Mutating a Minibinder Against SETMAR

The target is the histone-lysine N-methyltransferase SETMAR from Ecdysozoa, possibly a single domain of it.

Target sequence: MDKKQIRTIFLYEFKLGRKAAETARNINHVFGESTTSERTVQHWFKIFRGGDESLEDKEGKHMSKMTRVQL

Starting binder: MSEEERRKARKLRASLEYLMAILEGIIKYPDDNAPKSLFRSIRKHFKKAPKKVKKISSKEYKKELEEEVKEFKKLMKEAKKIEKKAKAKQ

Folding the sequences together gives this model.
Amino acid sequence: MDKKQIRTIFLYEFKLGRKAAETARNINHVFGESTTSERTVQHWFKIFRGGDESLEDKEGKHMSKMTRVQL
Amino acid sequence: MSEEERRKARKLRASLEYLMAILEGIIKYPDDNAPKSLFRSIRKHFKKAPKKVKKISSKEYKKELEEEVKEFKKLMKEAKKIEKKAKAKQ
Repeated sequence: MDKKQIRTIFLYEFKLGRKAAETARNINHVFGESTTSERTVQHWFKIFRGGDESLEDKEGKHMSKMTRVQL
Repeated sequence: MSEEERRKARKLRASLEYLMAILEGIIKYPDDNAPKSLFRSIRKHFKKAPKKVKKISSKEYKKELEEEVKEFKKLMKEAKKIEKKAKAKQ
């Protein structure tokens, strides 16, 4: 199971208002033990709360082409 | 039905219901563009459920889970349709 799949599930869980511990439990129950951790889910929820609207690097894998805007 | 069989049936139900919850999230938030790999993972973990349900000895549990398998298939079709429509807009 790749990181994009898991991150997408985190996003749905975040938008549905589910807690990080519950999210990690559900993912591990269905997709296998140790698929993720509460710390990993908390990390992504913090990113989402911070207003990071980019779920992917710009233009796929060309992350070096453009940095986040800091004036 | 044995205690072990009952435990396995409850685990199967919980797994199936969470897969359906993910599909409902895809349907509710179409602009988030669920990747094809997510649909493949959902299908992979669902694939054995119909066979496992057929082996359940309790007629009551079996009937309940057969209805959930039907509901899953409807949600899977709907989620795929919504994802296809959302991708066509981009």

Every structure and effect on binding described here comes from computation, not experiment.

Problem. Determine whether predicted binding rises after the binder mutations Y18F in helix 1 and S41N in helix 2.

Solution. Yes, it rises. F18 gives up tyrosine's hydrogen bond to target E13 but keeps the packing against E13, N26, I27 and V30, and adds F31. N41 preserves serine's hydrogen bond to target Q5 and also reaches F31. Covering that aromatic ring may explain the gain. This design becomes the current lead.

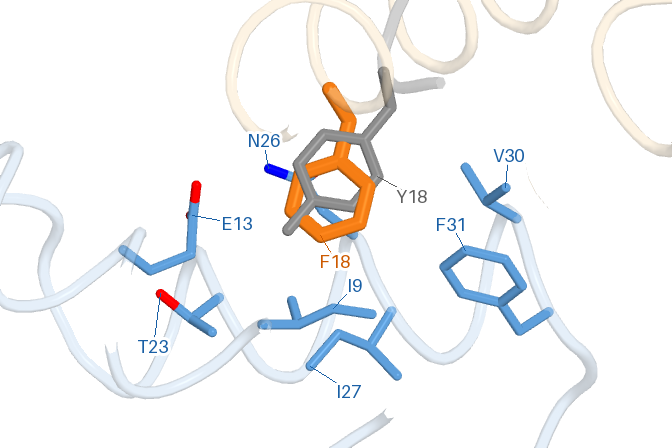
Y18F beside target E13, V30 and F31, with the old side chain gray, the new one orange and target residues blue. Dashes in these pictures mark polar contacts in a single prediction; the text goes by what most predictions agree on, which may be fewer bonds.

Problem. What would you expect F18I, with L38S in helix 2, to do to binding strength?

Solution. Probably weaken it greatly. No reliable bound arrangement emerges. Isoleucine removes the ring lying against target V30 and F31, while small, polar serine replaces a leucine resting on target T8 and I9, so lost hydrophobic packing is a plausible cause.

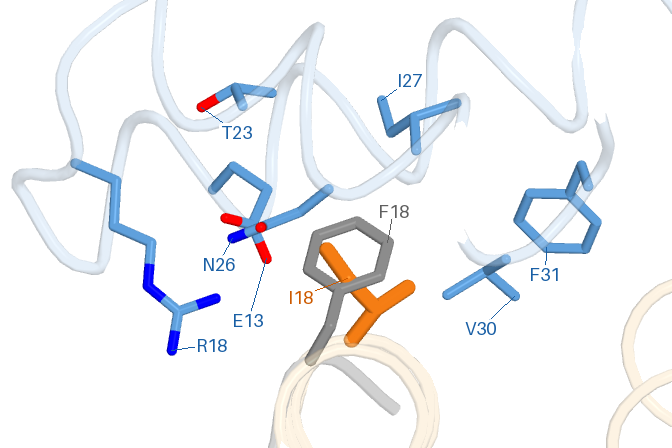
F18I among target E13, N26, I27, V30 and F31.

Problem. How would you characterise the impact of I22L in helix 1, with N41Y, on the bound state?

Solution. The modelled bound state is strongly destabilised. L22 keeps isoleucine's contact with target I9 but loses F31. Y41 touches target M1 and F31 but forfeits the Q5 hydrogen bond. The binder's loop also loses contacts, and neither mutation is kept.

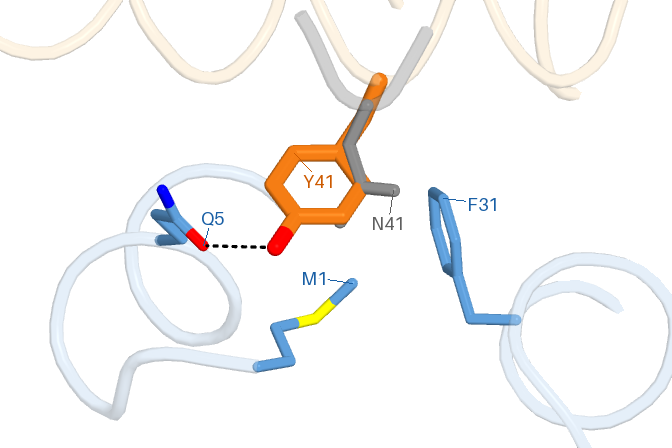
N41Y near target M1, Q5 and F31.

Problem. Is binding gained or reduced with A21L in helix 1 and D32E in the loop?

Solution. Sharply reduced, in the prediction. L21 rests against target R18, which alanine only grazes. E32 retains aspartate's salt bridge to target K15 and its proximity to negatively charged E53, while trading packing on L11 for K15. These modest shifts do not explain so large a drop.

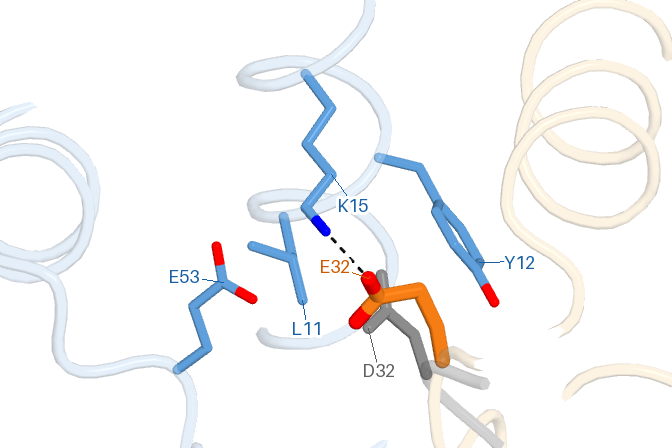
D32E with target L11, Y12, K15 and E53.

Problem. What happens to binding if we go with A21E and, in the loop, Y29E?

Solution. Predicted binding gets much weaker, and the binder cannot be placed with confidence. In the current lead, Y29 lies against target Y12 and K15 and hydrogen-bonds to the K15 backbone. Glutamate may be a poor substitute for that broad ring.

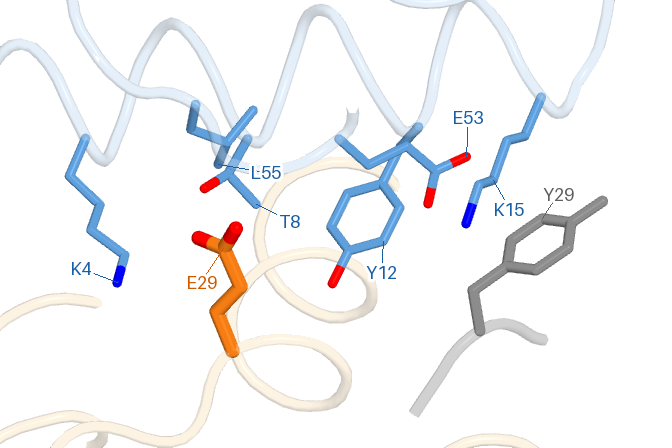
Y29E, overlaid on the earlier pose, near target Y12, K15 and E53.

Problem. So if we introduce S37L and N41T in helix 2, does binding go down?

Solution. Yes, computed binding drops steeply, leaving no dependable pose. In the current lead, S37 hydrogen-bonds to target D2, and binder N41 to target Q5. Leucine's side chain cannot form such bonds, and branched threonine may fit poorly.

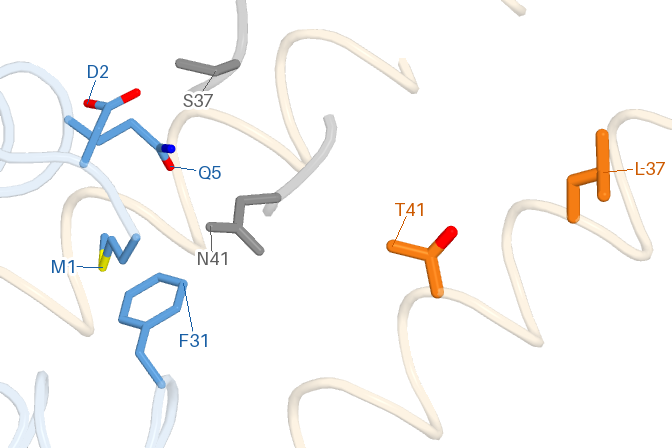
S37L and N41T, overlaid on the earlier pose, beside target D2, Q5 and F31.

Problem. Determine whether predicted binding rises after S37N and L38V.

Solution. No, it falls a long way, and the binder's placement is uncertain. Asparagine is still polar but may not reproduce serine's geometry at target D2 and Q5. Valine is still hydrophobic but may lack leucine's reach toward target T8 and I9.

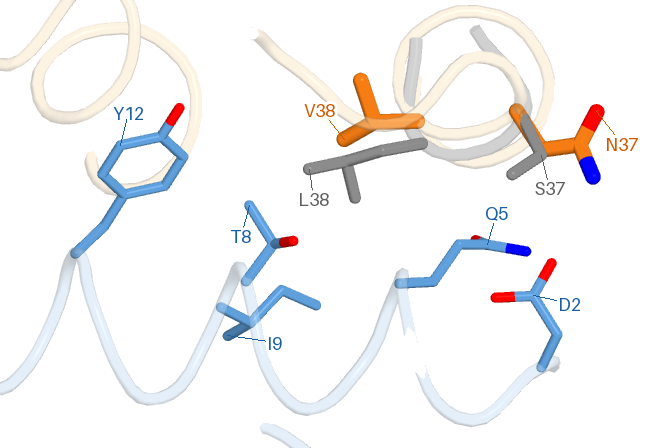
S37N and L38V, overlaid on the earlier pose, with target D2, Q5, T8 and I9.

Problem. What would you expect A21E, with A34V in the loop, to do to binding, if anything?

Solution. Probably strengthen it. Where alanine hardly reaches, E21 packs against target E13, L16 and R18 and forms a salt bridge with R18. That attraction plausibly outweighs repulsion from E13. V34 makes less contact with target Y12 than alanine does, and binder D32 loses its salt bridge to target K15. This design becomes the current lead, which suggests that Y29E was the liability in the earlier pairing.

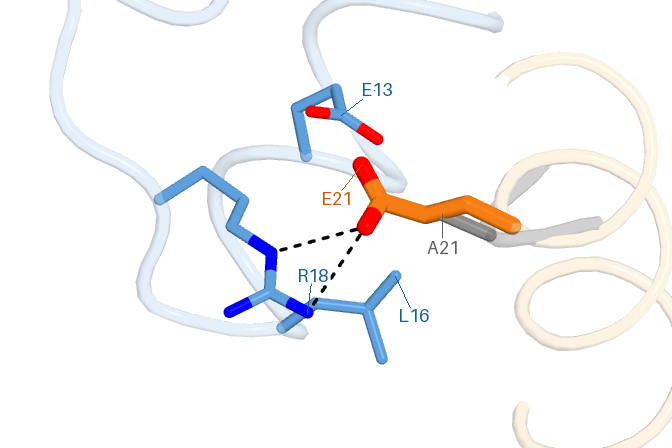
A21E beside target E13, L16 and R18.

Problem. How would you characterise the impact of A14L and F18T, both in helix 1, on the bound state?

Solution. It is predicted to be severely destabilised, with no trustworthy pose. Binder A14 only brushes target H29, whereas F18 covers a largely hydrophobic patch. Shrinking that ring to threonine seems the likelier cause.

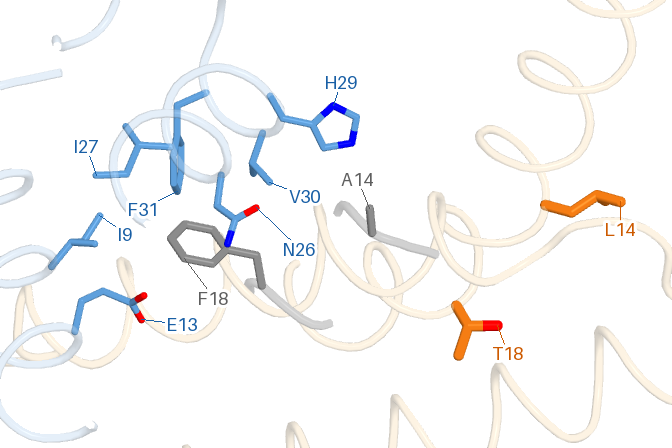
A14L and F18T, overlaid on the earlier pose, near target I27, H29, V30 and F31.

Problem. Is binding gained or reduced with K11R and F18L in helix 1?

Solution. Reduced, as modelled. R11 loses lysine's packing and backbone hydrogen bond with target H29. L18 keeps most of phenylalanine's partners, but both it and binder L19 lose target F31. Either loss could matter.

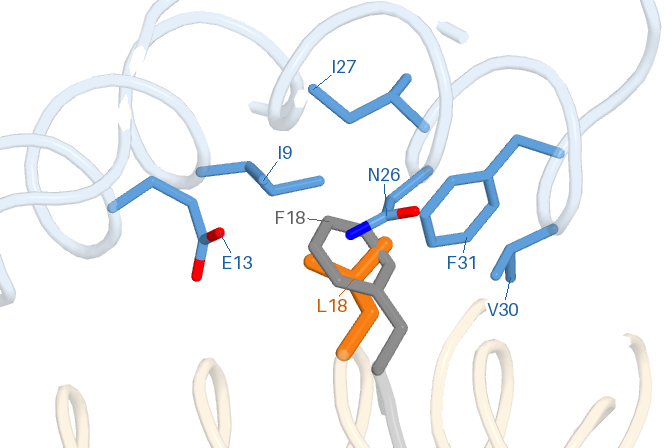
F18L among target E13, N26, I27, V30 and F31.

Problem. What happens to binding if we go with F18W and L38A?

Solution. It is expected to get far weaker, and no convincing complex emerges. Tryptophan may be too bulky for phenylalanine's site, while alanine probably leaves target T8 and I9 uncovered.

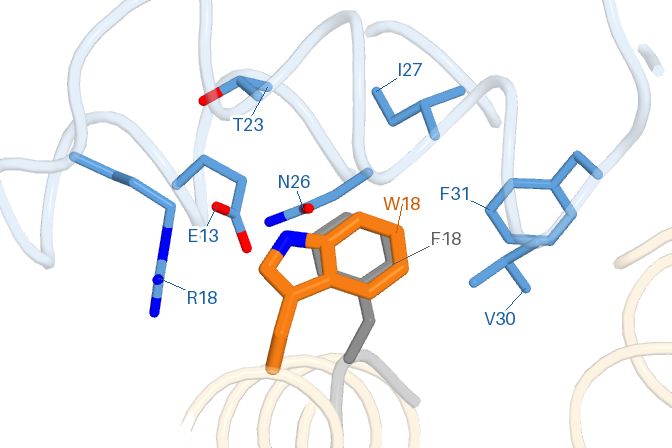
F18W with target E13, N26, I27, V30 and F31.

Problem. So if we introduce E21Y and S37L, does binding go down?

Solution. Yes, predicted binding drops heavily, with the pose unresolved. Tyrosine removes the charge that pairs with target R18, and leucine removes the hydroxyl suited to target D2 and Q5. Both designs containing S37L fare badly, though neither tests it alone.

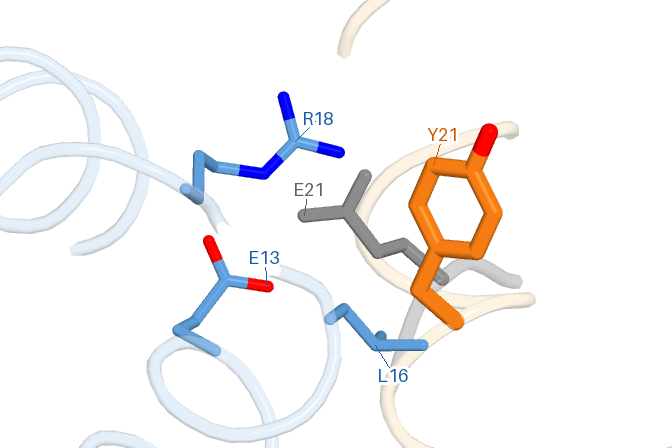
E21Y near target E13, L16 and R18.

Problem. Determine whether predicted binding rises after D31S in the loop and I82V in helix 3.

Solution. Yes, it rises. Binder residue 31 only skims target Y12 before and after, and residue 82 has no consistent contact with the target, so the contacts offer no explanation. Both mutations join the current lead.

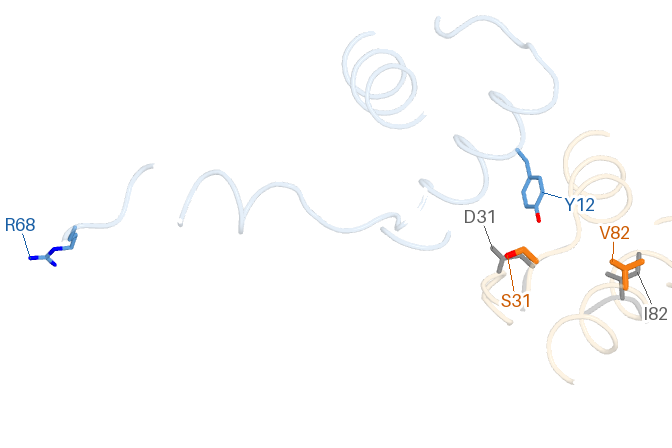
D31S and I82V, with target Y12 and R68.

Problem. What would you expect L19Y and I22W in helix 1 to do to binding strength?

Solution. Probably weaken it greatly. W22 keeps target I9 and F31, adds Y12 and V30, and hydrogen-bonds to E13. However, Y19 gives up leucine's packing on target V30 and F31, and binder E21 and Y29 lose packing too. The larger rings may disturb the surrounding fit.

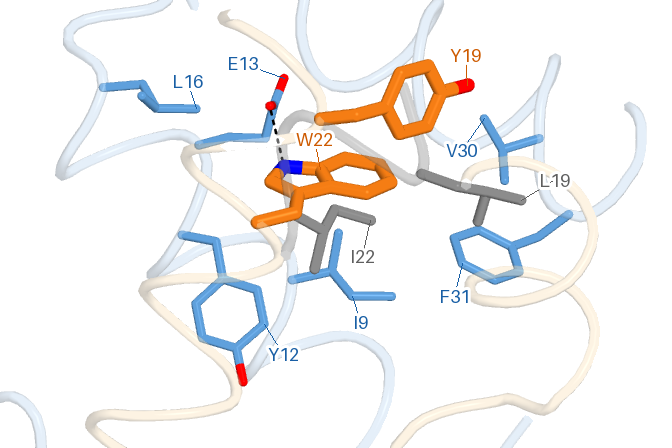
L19Y and I22W among target I9, Y12, E13, V30 and F31.

Problem. How would you characterise the impact of E21H, with H45Q in helix 2, on the bound state?

Solution. Its computed stability is essentially unaltered. H21 replaces the salt bridge with hydrogen bonds to target E13 and R18, perhaps an even trade once the repulsion from E13 is gone. Q45 still lies against target V30 and F31 but lacks histidine's hydrogen bond to the V30 backbone. The current lead stays.

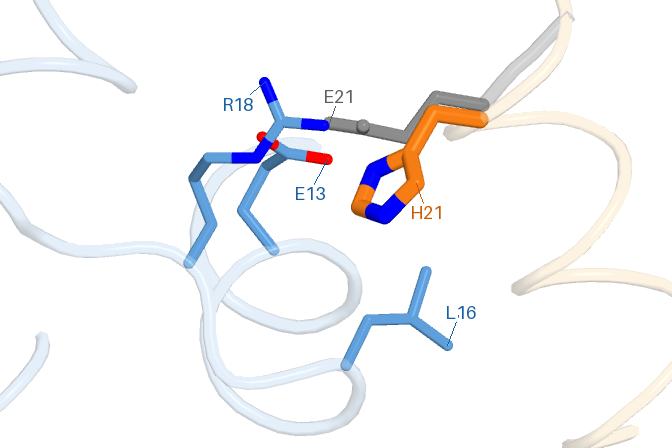
E21H beside target E13, L16 and R18.

Problem. Is binding gained or reduced with the loop mutations N33D and P35I?

Solution. Predicted binding is greatly reduced, and no credible pose remains. In the current lead, N33 hydrogen-bonds to target K4, and binder P35 sits against target K4, Q5 and T8. Proline's rigidity may shape this loop in a way isoleucine cannot.

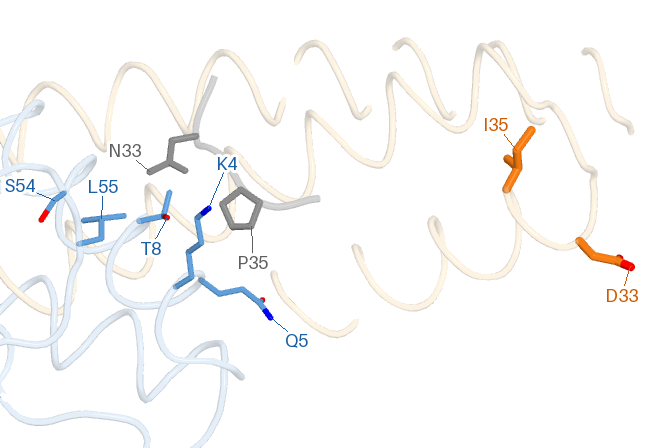
N33D and P35I, overlaid on the earlier pose, near target K4, Q5 and T8.

The best design overall carries Y18F, A21E, D31S, A34V, S41N and I82V. It is predicted to bind far better than the start, with a confidently modelled interface.

Final binder: MSEEERRKARKLRASLEFLMEILEGIIKYPSDNVPKSLFRNIRKHFKKAPKKVKKISSKEYKKELEEEVKEFKKLMKEAKKVEKKAKAKQ

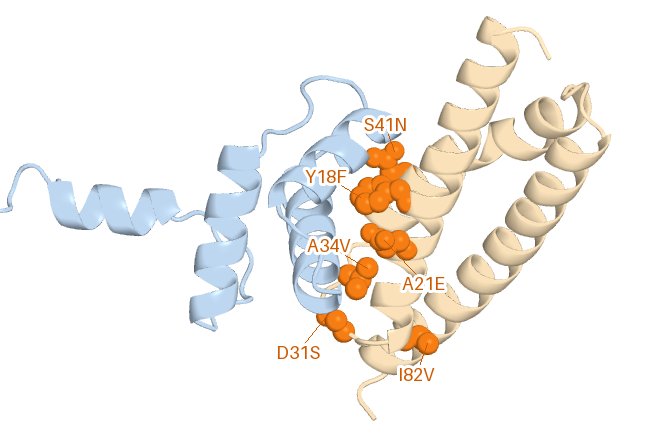
The final complex, with the target pale blue, the binder pale orange and side chains that differ from the start as orange spheres.

What does this target want from a binder? Because the mutations come in pairs, each position's role is an inference. The predictions favor closely fitted hydrophobic side chains over target I9, I27, V30 and F31: phenylalanine at binder position 18, leucine at 19 and 38, and isoleucine at 22. Around these they favor polar partners, with binder S37 and N41 bonding to target Q5, and glutamate or perhaps histidine at 21 facing target R18. Histidine or glutamine at binder position 45 can cover target V30 and F31. In the binder's loop, they favor keeping Y29 against target Y12 and K15, and binder N33 and P35 beside target K4.

The predictions argue against shrinking or enlarging the central hydrophobic residues, putting bulky side chains in place of the small hydrogen-bonding ones in helix 2, and removing the loop's tyrosine or its proline at 35.